# Fitting a helical minibinder to a Roseobacter CIA30-domain protein

How do you hold on to a surface that is greasy and charged at once? This site mixes methionine and aromatic rings, which favor being covered, with arginines and other polar groups, which need partners if they give up water. A binder has to meet both demands within a few turns of helix.

Our target is a Roseobacter protein containing an NADH:ubiquinone oxidoreductase intermediate-associated protein 30 (CIA30) domain, and our binder has 72 residues. All the structures and binding effects I describe are computed by structure prediction, not measured at the bench.

Here is the target: MPCCGLPTADGGKRQADPRPEPARAFEPIARVDRAHRRAIFFERTTSKGDEMRGIRGLAWAALLAVGLSATAAADDMVLEDFGDGASKRWQYAADTVMGGVSDGGAVVAMIDGQPGIRLTGTVSTVFNGGFIQVRRLLRDGLPAATTGIEMDVRGNDQRYYLFIRTSEMSRPWYYYGESFEACTSWQKVQLSLDSFERSHAHLSESIDPEEIISIAIVAFGRDHEADISVRRIALF

And here is the starting design: NDEKLYKKHHKEFMKRFKKEYKEKGEKFTKFDFYKIADKQFDKALKDTGDKKKADEIMDKVEEDAKEWWDEQ

Computed backbone of the complex, before any changes:
């Protein structure tokens, strides 16, 4: 949903809004996206140095406990309401884990009266970097009937991304991505799984919800200031 | 054949990797490494016609390169 239709009291400072080009722009930045996913992968940090966790869906779940997340559909397909344990379910990372210089953070907090997560920082593309993110691992994937992801989002009129990784991905820099704008007022953003673009042509053309191993909210791909809050993530 | 493809891709990857590493010095990052790896994977996929074989080749090539990098 673009925010550019919002009436602005034009003060003559119509910024060349850094709204990125559509999903095609990802291809030149695919290197950054691969590094971004490598950063996520390396962020899992092992006690044995830089061991790469290949593509192991279940083995990546920090919570090997019972598949409780699979039974959390009591609230009509809510995946994340940022209640108890949310700060442990979401991990912040920046491109600094790959040698970039972006700087930011994330907090789980009450945001305008409701629990949510807020990602803020300065994204810099120096050294071929260009991301900050929050990521959640999904131990048991998403229900097979899932057709999309809905989020309640507020931000700073910048373009952000939802990245999805699946268990077929043999390299940490593979992903499916879709972009959206984070308007200055709360909006529902609906992202159909069918609208995601694959980072590489040899990945499956469609996303199998049951094979999803992580989702990430990402500020990415250009120099900009990031400020995005998300209060609810649901499946449809 | 499989060994020939591995040796080809190893040689090409290491040549590009060492060249960029020398040129960038301390500015060489994991982003640079992954760019090189992705380009070489595309070549391996074209040579093999098989994603699984290309993955196997590049797993070994990347492991060799990381070992060399750790020694620098």
């Amino acid at each position: 949903m673009p925010c550019c239709g919002l009436p602005t009291a034009d003060g003559g400072k119509r910024q060349a809004d850094p709204r990125p080009e559509p999903a095609r722009a990802f291809e030149p930045i695919a290197r950054v996206d691969r590094a971004h996913r490598r950063a996520i992968f390396f962020e899992r940090t092992t006690s044995k140095g830089d061991e790469m966790r290949g593509i192991r869906g279940l083995a990546w779940a920090a919570l090997l406990a019972v598949g409780l997340s699979a039974t959390a559909a009591a609230d009509d397909m809510v995946l994340e309401d940022f209640g108890d344990g949310a700060s442990k379910r979401w991990q912040y990372a920046a491109d600094t884990v790959m040698g970039g210089v972006s700087d930011g953070g994330a907090v789980v907090a009450m945001i305008d009266g409701q629990p949510g997560i807020r990602l803020t920082g300065t994204v810099s593309t120096v050294f071929n970097g260009g991301f900050i993110q929050v990521r959640r691992l999904l131990r048991d994937g998403l229900p097979a009937a899932t057709t999309g992801i809905e989020m309640d989002v507020r931000g700073n009129d910048q373009r952000y991304y939802l990245f999805i990784r699946t268990s077929e991905m043999s390299r940490p820099w593979y992903y499916y991505g879709e972009s959206f704008e984070a308007c200055t007022s709360w909006q529902k953003v609906q992202l159909s799984l069918d609208s995601f673009e694959r980072s590489h042509a040899h990945l499956s053309e469609s996303i199998d919800p049951e094979e999803i191993i992580s989702i990430a909210i990402v500020a990415f791909g250009r120099d900009h200031e990031a400020d995005i809050s998300v209060r609810r993530i649901a499946l449809f | 054949n499989d060994e020939k493809l591995y040796k080809k891709h190893h040689k090409e990857f290491m040549k590009r990797f060492k060249k960029e590493y020398k040129e960038k010095g301390e500015k060489f990052t994991k982003f640079d490494f992954y760019k090189i790896a992705d380009k070489q994977f595309d070549k391996a996929l074209k040579d093999t016609g098989d994603k699984k074989k290309a993955d196997e080749i590049m797993d070994k090539v990347e492991e060799d390169a990381k070992e060399w990098w750790d020694e620098q």

At the outset, the binder's helix 2 lies against target M98, N128 and W173, while helix 3 faces target S170 and R171. Each mutant is made from the best design so far and compared with it.

## The contacts at target M98 and R171

We begin with K30M, and predicted binding is much stronger. Binder position 30, at the start of helix 2, packs against target M98 and shares a backbone-to-backbone hydrogen bond with it. Methionine keeps both interactions, while the binder shifts and its K51 stops packing on target H202.

Those contacts don't explain so large a gain. My inference is that a flexible, uncharged chain suits the neighborhood of M98 better than a lysine, whose tip needs water. We carry K30M forward.

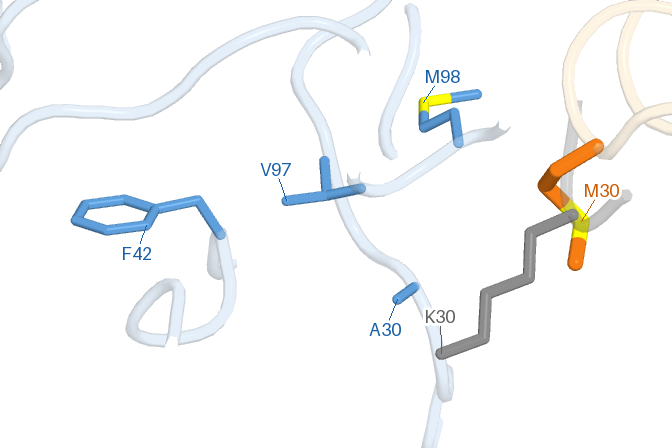
K30M beside target M98, V97 and F42, with the old side chain in gray, the new one in orange and target residues in blue. Here and below, any dashes link polar atoms that lie close in one sampled model; some don't hold up in repeat predictions, and the text doesn't count them.

With M58L, predicted binding is essentially unchanged. Binder M58, in helix 3, only grazes target R171, and leucine does the same. One hydrophobic side chain replaces another at a marginal contact, and we keep methionine.

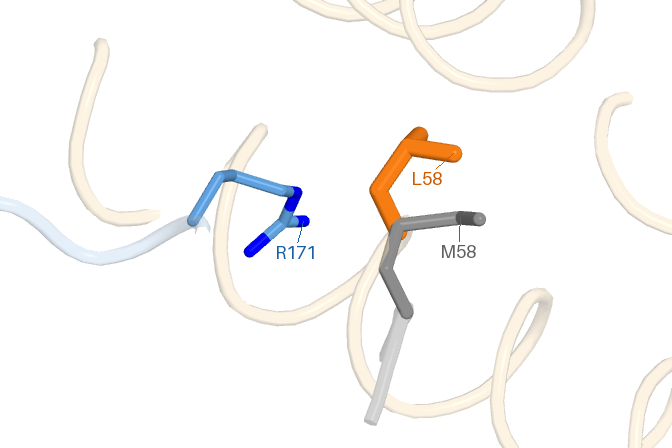
M58L near target R171.

## The aromatic contacts of helix 2

A37E makes predicted binding much weaker. Binder A37 rests its methyl group against target W173, and with glutamate there, the model finds no reliable placement for the binder. A longer, charged side chain may be hard to accommodate in this particular design, but we have no trustworthy new contacts to check that against.

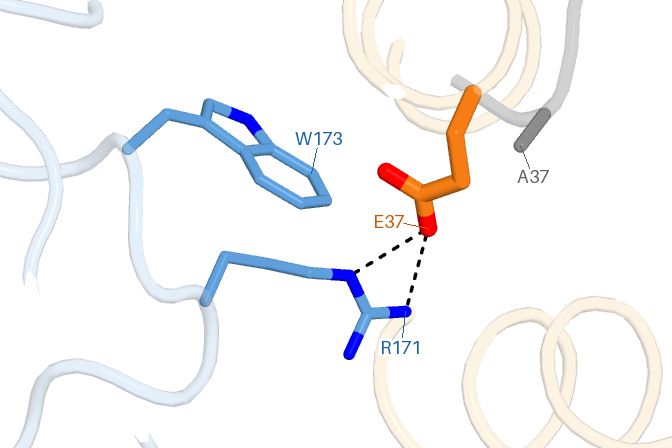
A37E with target R171 and W173.

Now take F41H together with D59W: predicted binding is far weaker. Binder F41 packs on target H202, and binder D59, in helix 3, forms a salt bridge with target R171. The mutant makes the first ring more polar and replaces the acid with a bulky indole. Its placement is uncertain, and either mutation could be responsible.

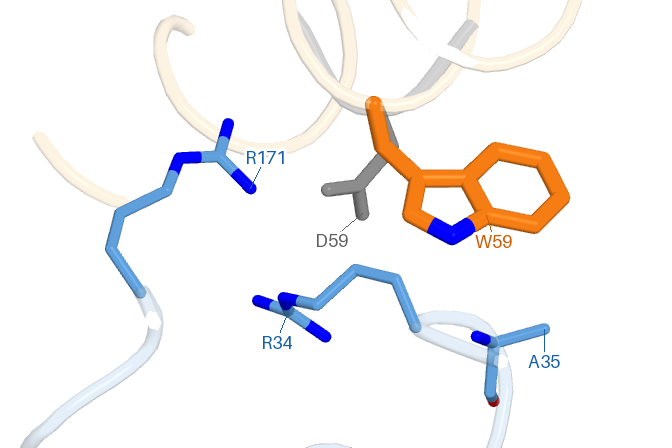
D59W near target R34, A35 and R171, with the mutant laid onto the earlier design's pose.

Y34N also gives much weaker predicted binding. In the best design so far, binder Y34 spreads across target F26, M98, P172 and W173, a largely nonpolar group. With asparagine, there is no dependable bound arrangement. A short polar amide probably cannot replace the hydrophobic surface that tyrosine supplies.

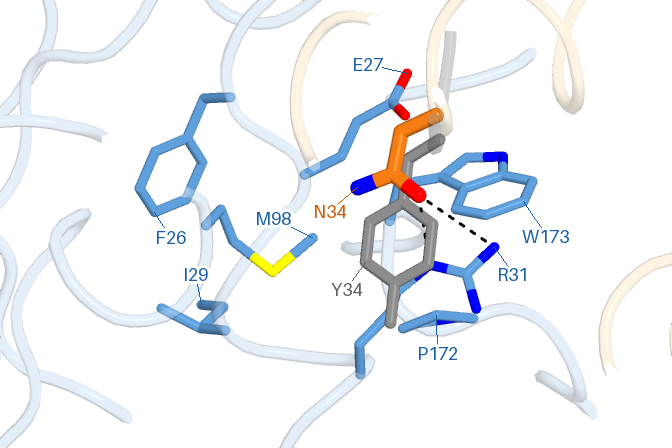
Y34N among target F26, M98, P172 and W173.

For F31I with D59M, predicted binding is weaker. Binder F31 reaches target F26, D95, M98, N128, G129 and F131, whereas isoleucine reaches only M98 and N128. At binder position 59, the salt bridge to target R171 gives way to a glancing touch on S170 and R171.

The binder also moves, so that its Y34 leaves target P172 and its D55 loses a backbone hydrogen bond to R171. Less packing and a missing charge pair are both plausible costs, and this mutant cannot separate them.

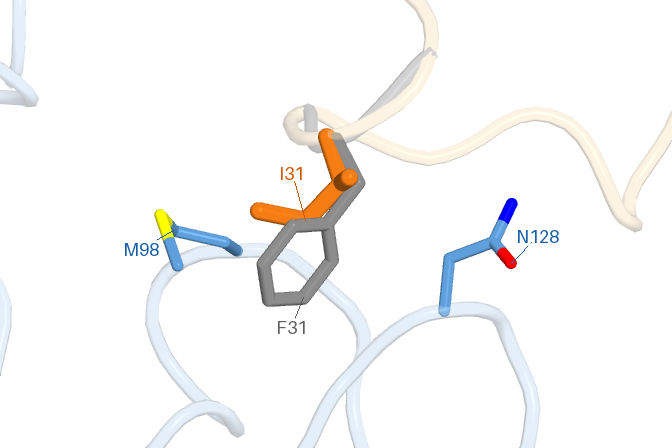
F31I beside target M98 and N128, with the old binder laid onto the new pose.

## Helix 3 and the target's charged residues

D55T leaves predicted binding about where it was. Binder D55 hydrogen-bonds to target S170 and holds R171 through both a salt bridge and a backbone hydrogen bond. Threonine merely brushes these residues. The binder shifts, however, and its F41 moves from target H202 onto R171.

That new packing may offset the loss, so a well-connected residue is not necessarily indispensable. With no gain, we keep aspartate.

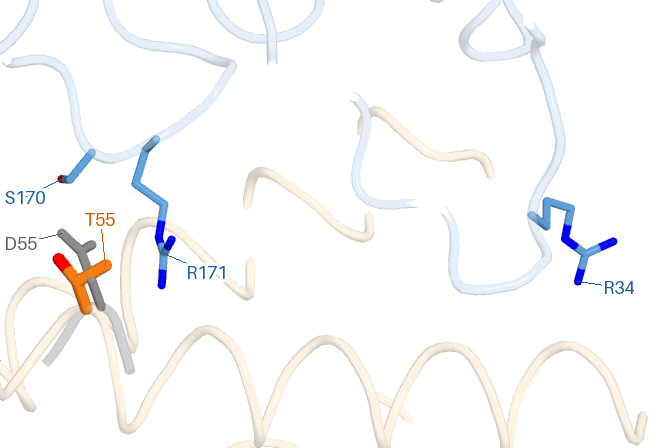
D55T with target R34, S170 and R171.

Combine M58L with K66L, and predicted binding is stronger. Binder L58 still just skims target R171, and position 66, farther along helix 3, has no consistent target contact as either lysine or leucine. What changes is how the binder sits. Its K51 gains a salt bridge to target E168, and its D59 and E62 gain bridges to target R44. Meanwhile, binder Y34 loses target P172, and binder D55 loses its backbone hydrogen bond to R171.

Since M58L alone made no difference, the gain points to K66L or to the pairing. Perhaps removing a positive charge lets helix 3 settle nearer the target's arginines. We carry both mutations forward.

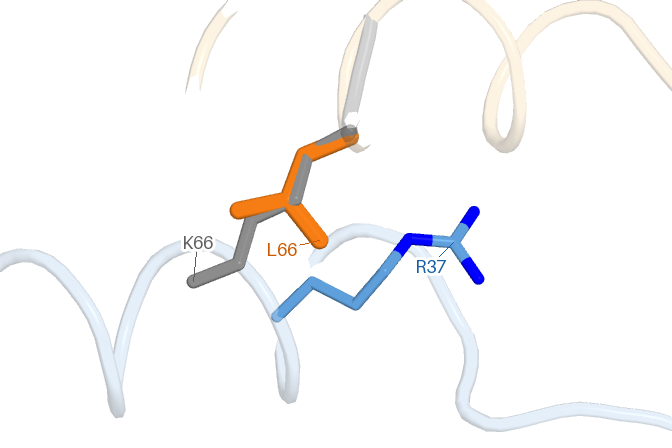
K66L near target R37, with the old binder laid onto the new pose.

With F31Y and D70Q, predicted binding becomes much weaker. Binder F31 was packed among target D95, M98, N128, G129 and F131. Binder D70, near the end of helix 3, lay against target R34 and formed salt bridges with R34 and R37.

The mutant has no convincing placement. The added hydroxyl might crowd a snug site, and glutamine cannot supply the lost charge, but we cannot divide the blame.

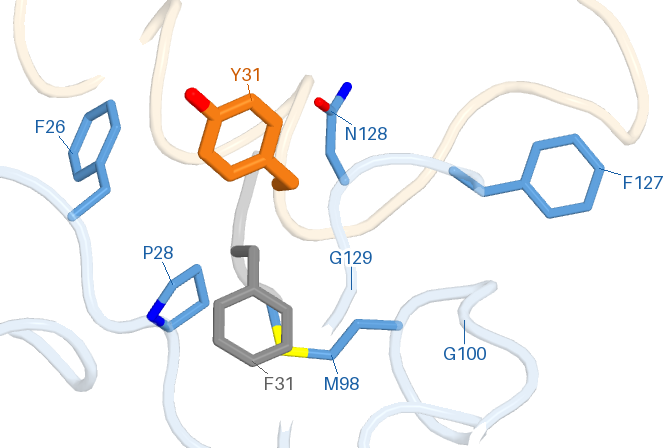
F31Y among target M98, G100, F127, N128 and G129.

Predicted binding is far weaker for K51E with D70N as well. Binder K51 pairs with target E168, packs on H202 and hydrogen-bonds to the H202 backbone. Glutamate would set like charges against each other at E168. At binder position 70, asparagine keeps the size of aspartate but drops the charge that pairs with target R34 and R37.

Again the model cannot place the binder with confidence. This mutant and the previous one both neutralize D70, which is suggestive, though neither tests that change alone.

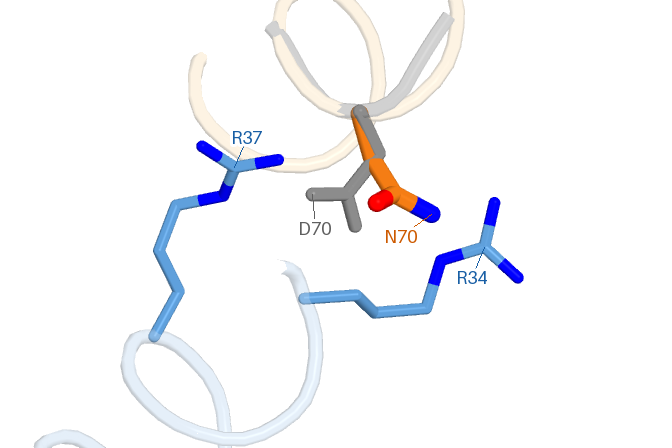
D70N beside target R34 and R37, with the mutant laid onto the earlier design's pose.

F41Y with D55E looks conservative on paper, yet predicted binding is much weaker. Binder Y41 packs on target H202 just as phenylalanine did. Binder E55 keeps the hydrogen bond to target S170 and packs against it, but loses the salt bridge to R171.

Remember that D55T gave up that bridge at no apparent cost in an earlier design. The added hydroxyl or the longer acid may fit poorly, but the contacts don't account for the size of this drop.

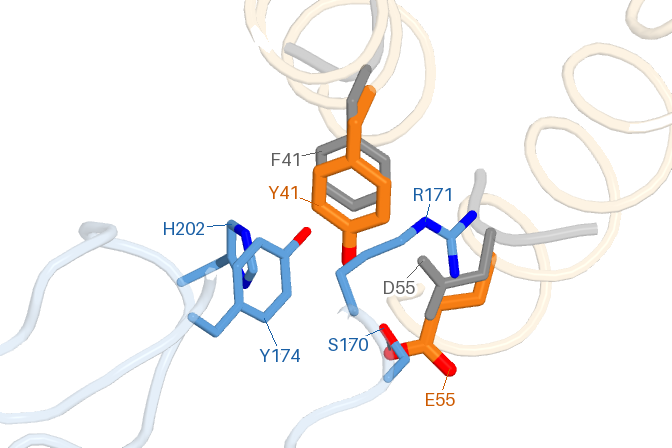
D55E and F41Y with target S170, R171, Y174 and H202.

## Around target W173

Y34M strengthens predicted binding. In the best design so far, binder Y34 packs on target M98 and W173, and methionine keeps those same partners, so any advantage must be subtle.

Compare this with asparagine at the same position. Together, the results suggest that it needs nonpolar surface and some reach, but no aromatic ring, and that a flexible chain may fit between the target's side chains more comfortably. We carry Y34M forward.

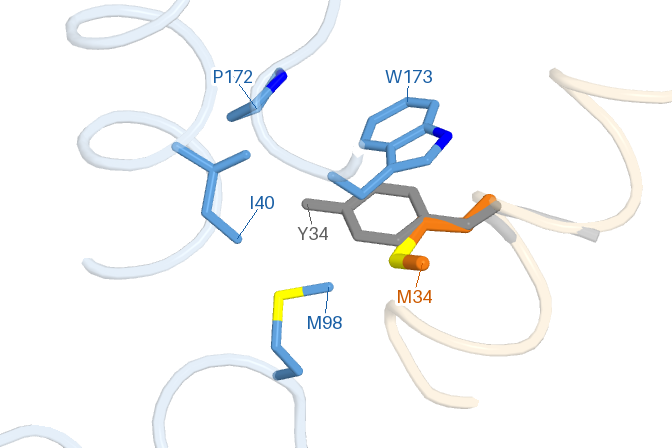
Y34M among target I40, M98, P172 and W173.

We return to A37E, and this time predicted binding holds steady. Like alanine, binder E37 packs on target W173, and it adds a salt bridge to R171. However, binder D55 loses its own bridge to that arginine, and binder L45 comes off target H202. The gains and losses appear to cancel, so alanine stays.

Why was the same mutation so costly before? The binder has since acquired M58L, K66L and Y34M and has shifted, which may leave room for glutamate. A mutation's effect depends on the design it enters.

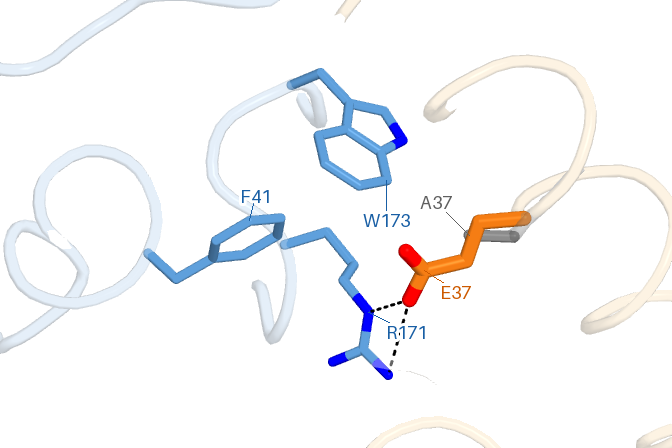
A37E with target F41, R171 and W173.

Y21H has no appreciable effect on predicted binding. Binder position 21 lies in helix 1, and neither ring makes a lasting contact with the target. That fits a position outside the interface, and we keep tyrosine.

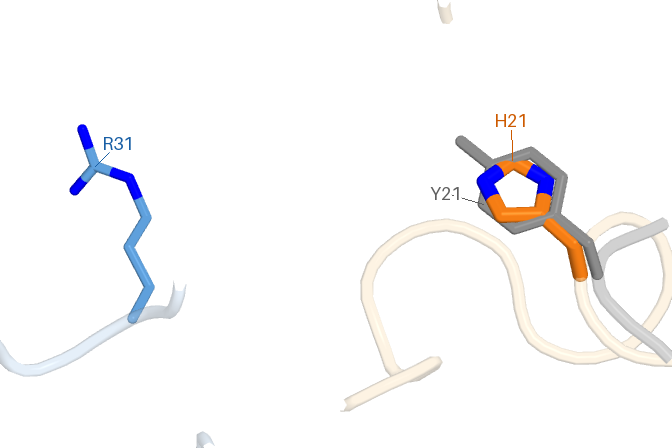
Y21H with target R31.

D38N weakens predicted binding. Binder D38, in helix 2, hydrogen-bonds to target W173 and H200 and packs against both. Asparagine retains the hydrogen bonds but no longer packs on H200.

A charged carboxylate is generally a stronger hydrogen-bond acceptor than a neutral amide, which may be the explanation. Keeping the same partners need not mean keeping the same quality of interaction.

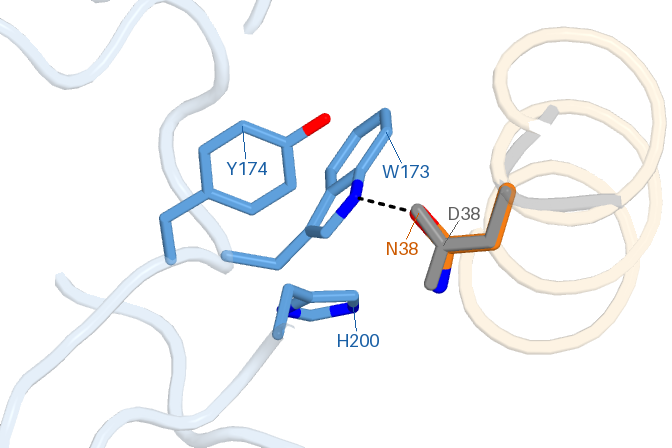
D38N beside target W173, Y174 and H200.

## The contacts at target F41

With F33R, the prediction is for weaker binding. Binder F33, in helix 2, packs against the target's F41, a different residue from the binder F41 we met earlier. Arginine leaves that ring and lies on target W173 instead. Elsewhere, binder F31 loses target F131, and binder L45 loses target H202.

Arginine can sit well on tryptophan, but here that seems not to repay the lost packing. A positive charge may also be unwelcome on so arginine-rich a surface.

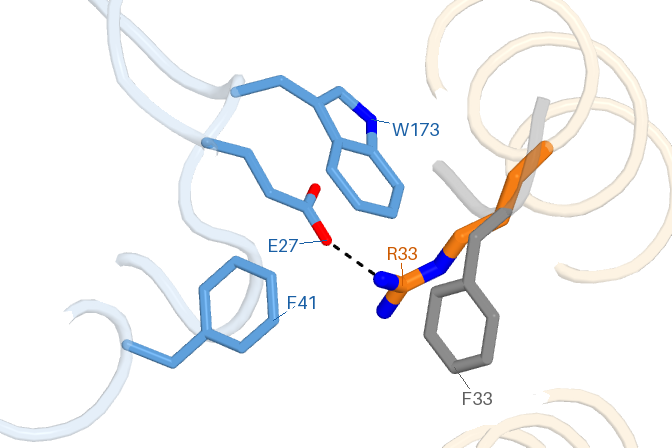
F33R with target E27, F41 and W173.

For E62L, predicted binding is much the same. Binder E62, in helix 3, packs on target F41 and forms salt bridges with R44 and R171. Leucine gives these up and packs on target F42, while binder L66 gains contacts with target R38 and F42. Hydrophobic packing apparently compensates for the charge pairs without bettering them, so we keep glutamate.

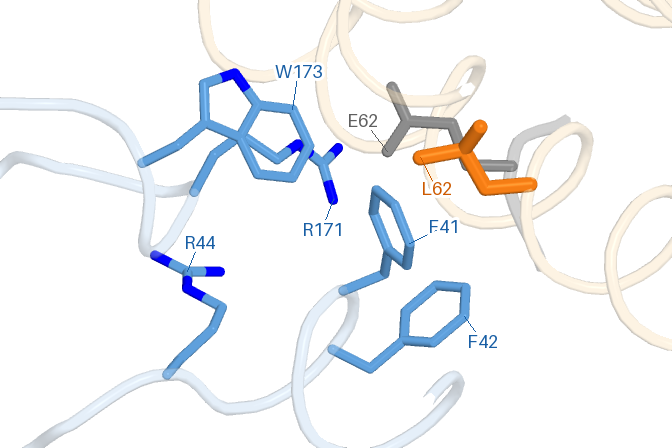
E62L among target F41, F42, R44, R171 and W173.

## What this target asks of a binder

The best design overall carries K30M, M58L, K66L and Y34M. Its predicted binding is much stronger than that of the starting design, and its interface is modelled with confidence.

Here is its sequence: NDEKLYKKHHKEFMKRFKKEYKEKGEKFTMFDFMKIADKQFDKALKDTGDKKKADEILDKVEEDALEWWDEQ

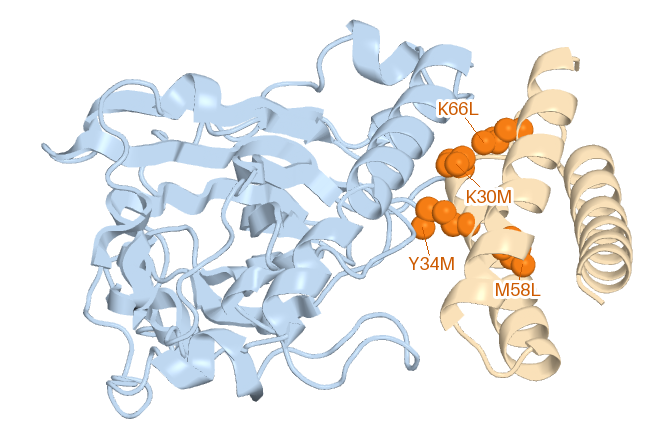
The whole final complex, with the target in pale blue, the binder in pale orange and the side chains that differ from the start as orange spheres.

The predictions favor a hydrophobic face on helix 2. Methionine suits binder position 30, against target I40, F41 and M98, and position 34, against M98 and W173. Phenylalanine is favored at binder position 33, against target F41. It is also the safer choice at binder positions 31, near target N128 and F131, and 41, on target H202, although replacements there were only tested in pairs. Alanine suffices at binder position 37, and aspartate is preferred at 38 for target W173 and H200.

Along helix 3, the predictions favor complementary charges. Binder K51 meets target E168, binder D59 meets target R44, K48 and R171, and binder D70 meets target R34, R37 and R38, though again the evidence comes from paired mutations. Leucine suits binder position 66, which in this design packs on target R37 and F41. Binder positions 55 and 62 can each give up their acid when other contacts appear to compensate.

What the predictions discourage is lysine at binder position 30, arginine at 33, a short polar residue at 34 and a neutral amide at 38. Be wary, too, of reversing the charge at 51 or removing it at 59 or 70. Above all, they favor keeping the target's greasy patch covered while offering acids to the arginines beside it.